The target is a tetratricopeptide repeat-containing protein from Cytophagales.

Target sequence: MKNSLLENLIAFYEEDPDDPFNIYALALEYQKSDLGKAEVYFDTLLERHPDYLATYYNAGAFFAGLEKNEKAEIIYQKGIDLALNMKNTKTHQELLRAYRFFLDELED

Starting antibody Fv, each chain numbered sequentially: VH: QVQLVQSGAEVKKPGASVKVSCKASGYISTVSTTNWVRQAPGQGLEWMGDIRLKSGKTQYDKKFQGRVTMTRDTSISTAYMELSRLRSDDTAVYYCARGYTKYGLPLGLSVWGQGTTVTVSS VL: DIQMTQSPSFLSASVGDRVTITCRASQGISDYLAWYQQKPEKAPKRLIYAADTLKSGVPSRFSGSGSGTEFTLTISSLQPEDFATYYCQQDYSTPYTFGQGTKLEIK

Every structure and binding outcome here is a computational prediction, not a measurement.

## Mutant 1

Heavy Y100 lies against target L103 and hydrogen-bonds to E107, light Y49 hydrogen-bonds to target D104, and light S56 grazes target D108. What is the verdict on heavy Y100→T + light Y49→H + light S56→F?

Strongly detrimental to predicted binding. No reliable complex emerges, so the starting Fv remains the working design. Losing the tyrosines may be responsible, but no mutation is isolated.

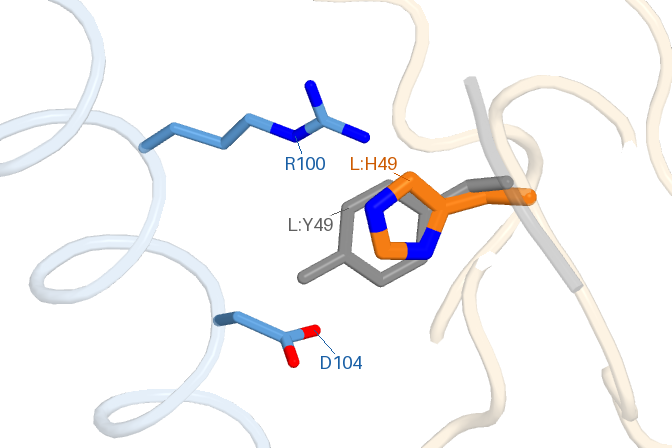
Light Y49→H, old side chain gray and new orange, with target R100 and D104 in blue. These views use one predicted model apiece and draw its polar contacts as dashes; the description keeps to bonds found in a majority of the models.

## Mutant 2

Heavy V31 only brushes target E73, Q77, Y99 and L103, while heavy L107 rests on target R100 and L103. Does heavy V31→I + L107→F affect binding?

It seems to: predicted binding improves, and both mutations enter the working design. Heavy I31 settles against target Y99, and heavy F107 additionally reaches target D104, although light R46 loses its salt bridge to target E107. Modestly larger hydrophobic side chains probably fill the interface better.

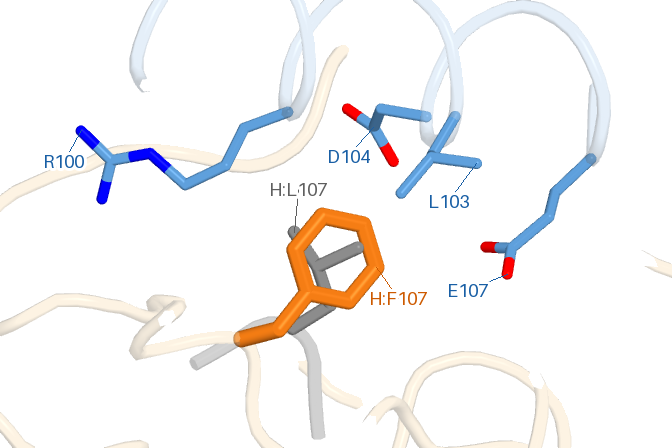
Heavy L107→F with target R100, L103, D104 and E107.

## Mutant 3

In CDR-H1, heavy S29 hydrogen-bonds to target E73, and heavy T30 to target E73 and Q77. Light S56 skims target D104 and D108. Would you keep heavy S29→K + heavy T30→D + light S56→T?

Drop it; predicted binding suffers. Heavy K29 forms a salt bridge with target E73, but heavy D30 has no lasting contact, heavy Y27 loses much of its packing, and light T56 stays peripheral. An aspartate near the acidic target E73 may unsettle the loop.

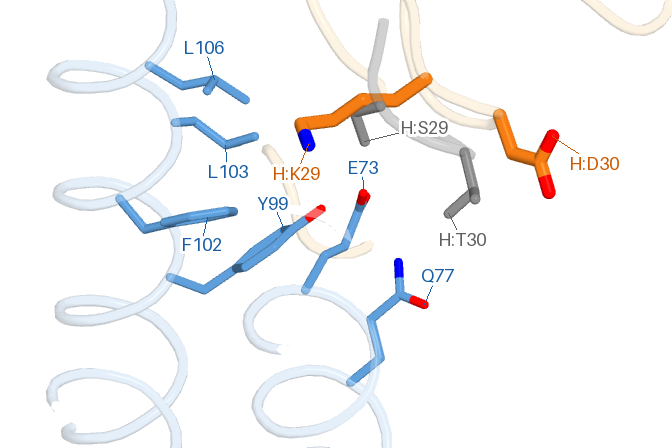
Heavy S29→K + T30→D with target residues including E73, Q77 and L103.

## Mutant 4

Heavy Y27 lies across target N69, E70, E73 and L106, hydrogen-bonding to E73. Light A50 just reaches target R100. True or false: with heavy Y27→A + light A50→E, the binder no longer matches the working design?

True; it is predicted to bind far less well. Light E50 gains a salt bridge to target R100, but heavy A27 retains only target L106. The new charge pair apparently cannot make up for the missing ring and hydroxyl.

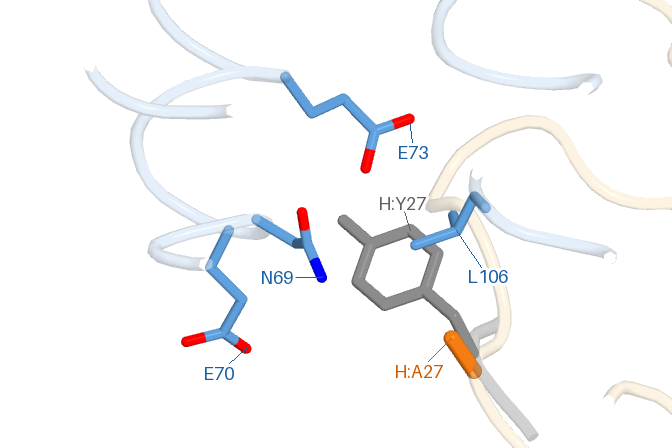
Heavy Y27→A with target N69, E70, E73 and L106.

## Mutant 5

Heavy S29 hydrogen-bonds to target E73, and heavy R98, in CDR-H3, grazes target E107. What is the verdict on heavy S29→K + R98→M?

Strongly detrimental in the prediction, with no dependable binding arrangement to explain why. Both mutants carrying heavy K29 fare worse, but neither tests it alone.

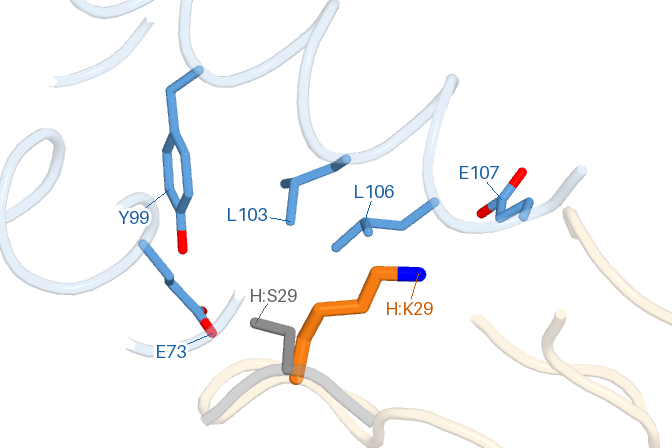
Heavy S29→K with target residues including E73, L103 and E107.

## Mutant 6

Heavy K102 and G104, in CDR-H3, and light T53, in CDR-L2, have no stable target contacts in the working design. Does heavy K102→G + heavy G104→E + light T53→E affect binding?

It appears to: modelled binding improves, and all three are carried forward. Light E53 forms salt bridges with target R97 and R100, heavy E104 brushes target L96, and heavy G102 stays unengaged. Heavy T30 also gains a hydrogen bond to target E73. Each mutation makes the binder more negative, which plausibly suits these target arginines.

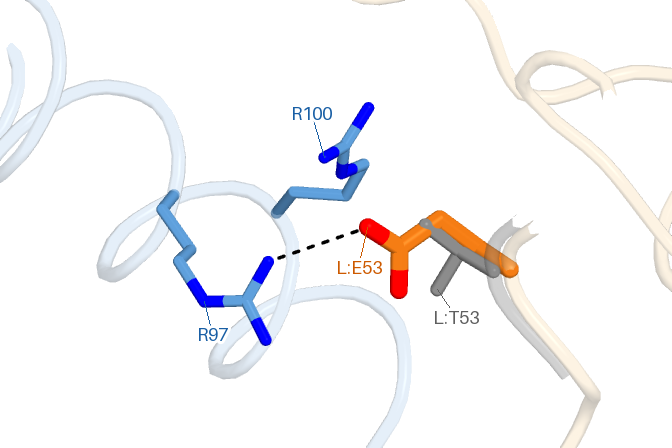
Light T53→E with target R97 and R100.

## Mutant 7

Heavy T101, in CDR-H3, has no consistent contact with the target. Would you keep heavy T101→K or drop it?

Either way; predicted binding hardly shifts, and the working design retains threonine. The lysine finds no partner either, which probably explains the tolerance.

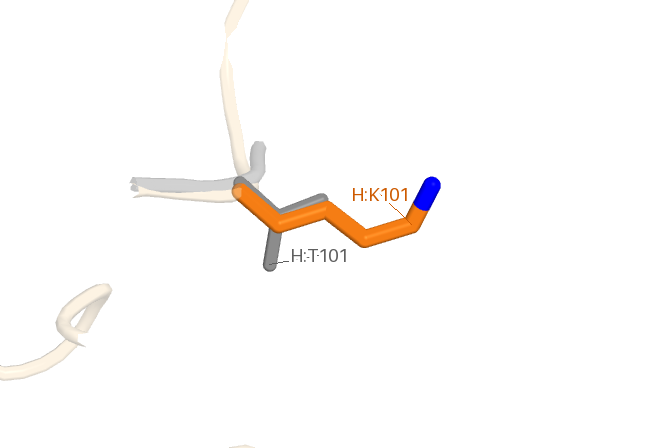
Heavy T101→K, with no target residue close enough to draw.

## Mutant 8

Heavy P106 makes a backbone hydrogen bond with target R100, which light Y49 also leans on. Light K55 forms salt bridges with target D104 and D108. True or false: heavy P106→D + light Y49→V + light K55→N leaves binding as good as before?

False; predicted binding is much weaker. The binder sits differently, with heavy D106 grazing target Y57 and both new light residues disengaged. Removing several anchors together may explain the move.

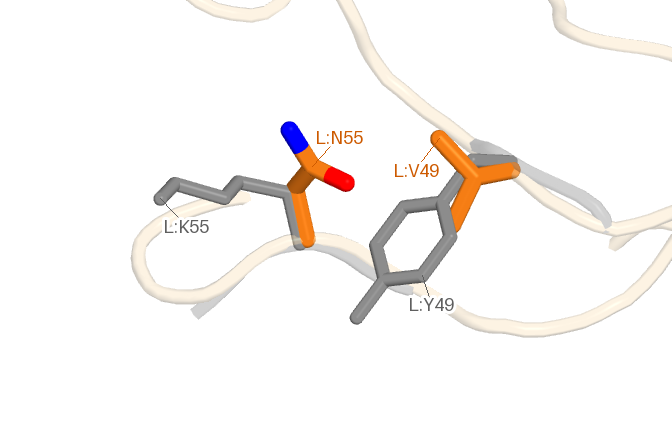
Light K55→N + Y49→V, with the old binder overlaid on the new pose and no target residue nearby.

## Mutant 9

Light K55, in CDR-L2, lies against target D104 and pairs its charge with target D104 and D108. What is the verdict on light K55→N alone?

Strongly detrimental to predicted binding. No convincing complex forms. Asparagine is shorter and uncharged, so the lost salt bridges are the likely cause.

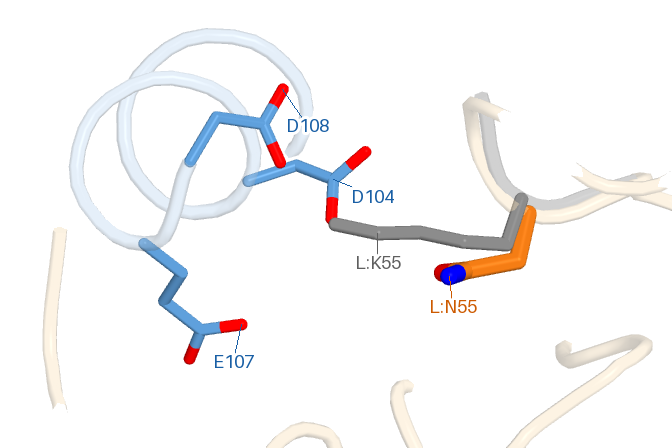
Light K55→N overlaid on the earlier design's pose, with target D104, E107 and D108.

## Mutant 10

Heavy I31, in CDR-H1, rests against target Y99. Does heavy I31→W affect binding?

It seems to: computed binding weakens sharply. Tryptophan reaches target Q77 and I80 as well as Y99, but heavy Y103 loses its packing against target Q77 and Y99, and heavy T30 loses a hydrogen bond to target E73. The large ring probably crowds its own neighbours.

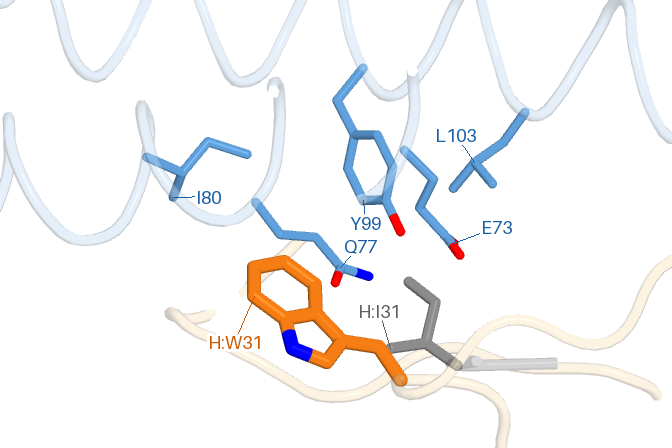
Heavy I31→W with target E73, Q77, I80, Y99 and L103.

## Mutant 11

Heavy T101 has no regular target partner, while heavy P106 has a backbone hydrogen bond with target R100. Would you keep heavy T101→K + P106→D?

Drop it; predicted binding suffers greatly. The binder changes position, and neither new residue holds the target. Heavy T101→K was neutral alone, so the cause could be heavy P106→D or the combination.

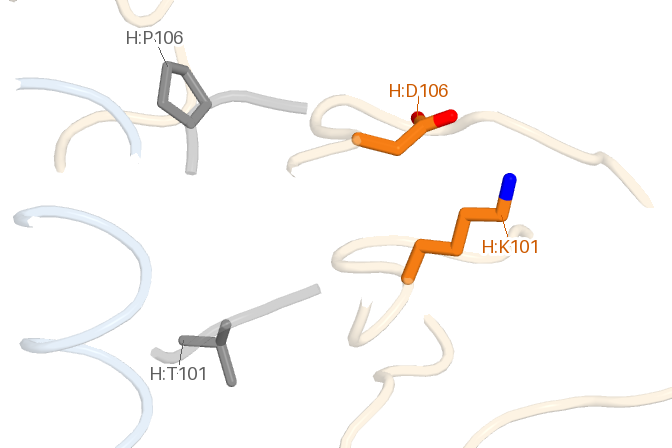
Heavy T101→K + P106→D, with the old binder overlaid on the new pose and no target residue within range.

## Mutant 12

Heavy P106 and the framework residue light Y49 both contact target R100. True or false: with heavy P106→D + light Y49→V, the binder no longer matches the working design?

True; it is expected to bind far less well. The binder docks differently, with both new residues out of stable contact. Valine may be too small to replace the ring against target R100, though it is never tested alone.

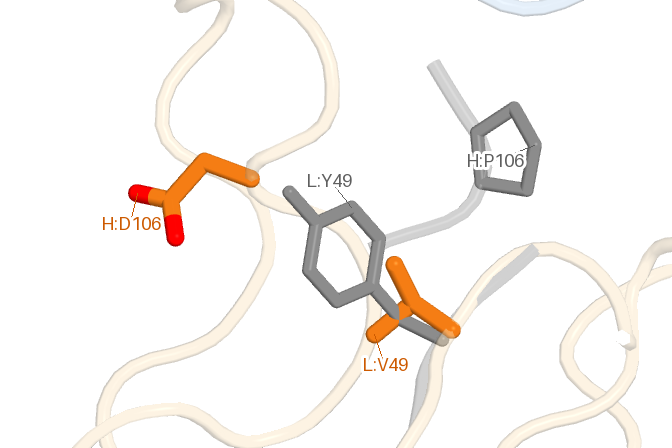
Heavy P106→D + light Y49→V, with the old binder overlaid on the new pose and no target residue nearby.

## Mutant 13

Heavy P106, in CDR-H3, meets target R100 through a backbone hydrogen bond. What is the verdict on heavy P106→D alone?

Neutral for predicted binding, and the working design keeps proline. The binder nevertheless sits differently, and heavy D106 has no lasting contact. This mutation alone therefore cannot explain the earlier large losses. It may leave the interface less tolerant of further changes, but the contacts do not show why.

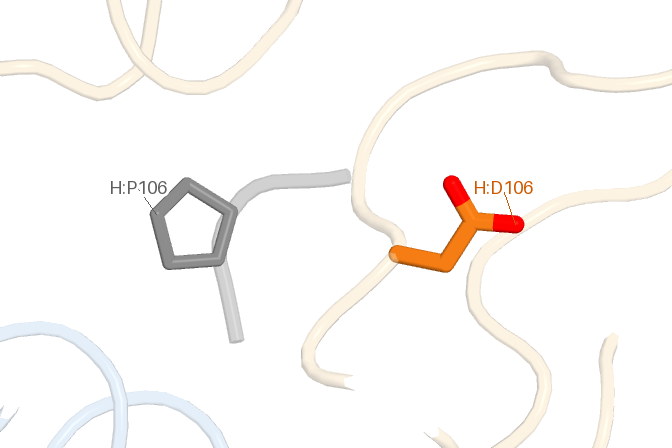
Heavy P106→D, with the old binder overlaid on the new pose and no target residue close enough to draw.

## Mutant 14

Heavy Y27 covers target N69, E70, E73 and L106, heavy T30 hydrogen-bonds to target E73 and Q77, and heavy L105 lies against target L96, Y99 and R100. Does heavy Y27→N + T30→N + L105→W affect binding?

It appears to: predicted binding weakens greatly. Heavy W105 adds target L103, but heavy N27 retains only target L106, and heavy N30 only the backbone bond to target E73. As in mutant 4, lost CDR-H1 contacts are a plausible cause.

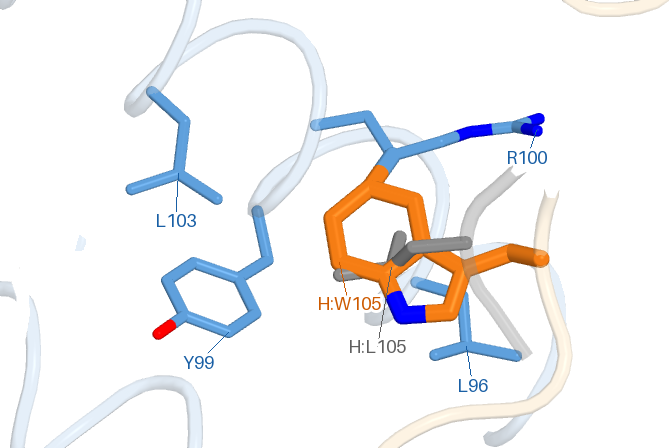
Heavy L105→W with target L96, Y99, R100 and L103.

## Mutant 15

Heavy L105, in CDR-H3, sits against target L96, Y99 and R100. Would you keep heavy L105→V or drop it?

Keep it; predicted binding improves, and valine joins the working design. It nestles against target Y99 and L103. Heavy Y103 gains a hydrogen bond to target D81, while heavy E104 settles against target L96 and makes a backbone hydrogen bond with R100. Light Y49 loses its packing against target R100. The smaller side chain probably lets the loop seat better.

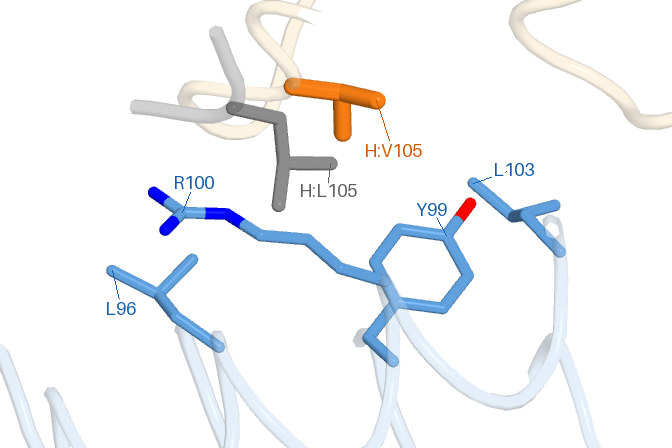
Heavy L105→V with target L96, Y99, R100 and L103.

## What the predictions favor

The best design is mutant 15, predicted to bind far better than the start. It carries heavy V31→I + K102→G + G104→E + L105→V + L107→F and light T53→E.

Final sequence: VH: QVQLVQSGAEVKKPGASVKVSCKASGYISTISTTNWVRQAPGQGLEWMGDIRLKSGKTQYDKKFQGRVTMTRDTSISTAYMELSRLRSDDTAVYYCARGYTGYEVPFGLSVWGQGTTVTVSS VL: DIQMTQSPSFLSASVGDRVTITCRASQGISDYLAWYQQKPEKAPKRLIYAADELKSGVPSRFSGSGSGTEFTLTISSLQPEDFATYYCQQDYSTPYTFGQGTKLEIK

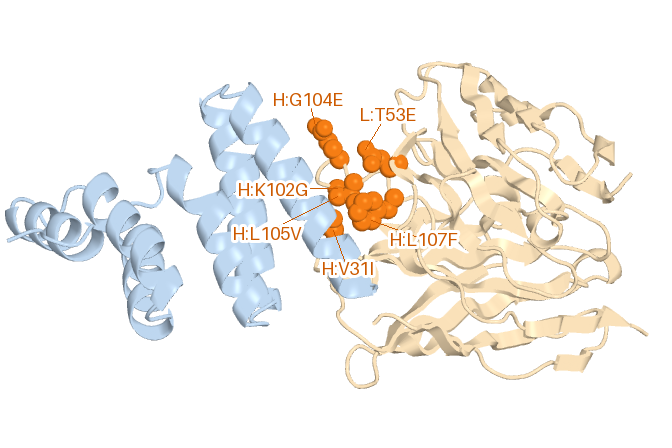
The final complex, target pale blue and binder pale orange, with side chains that differ from the start as orange spheres.

The predictions favor a binder that covers the hydrophobic patch around target Y99 and L103 with carefully sized side chains: isoleucine at heavy 31, valine at heavy 105 and phenylalanine at heavy 107. Tyrosines provide both packing and hydrogen bonds, with heavy Y27 at target E73, heavy Y100 at target E107 and heavy Y103 at target D81. Small hydroxyl residues add hydrogen bonds, heavy S29 and T30 to target E73 and heavy S110 to target E107.

Charge is best matched locally. Target D104 and D108 call for positive partners, with light K55 reaching both and light R46 supporting it at target D104. Acidic residues near target R97 and R100 may help, though light E53 is never tested alone and its salt bridges are not evident in the final complex.

The predictions argue against replacing light K55 with asparagine or putting tryptophan at heavy 31 and, less directly, against shrinking heavy Y27 or adding charges at heavy 29 and 30. They also warn against assuming that individually neutral mutations, such as heavy T101→K and P106→D, stay neutral together.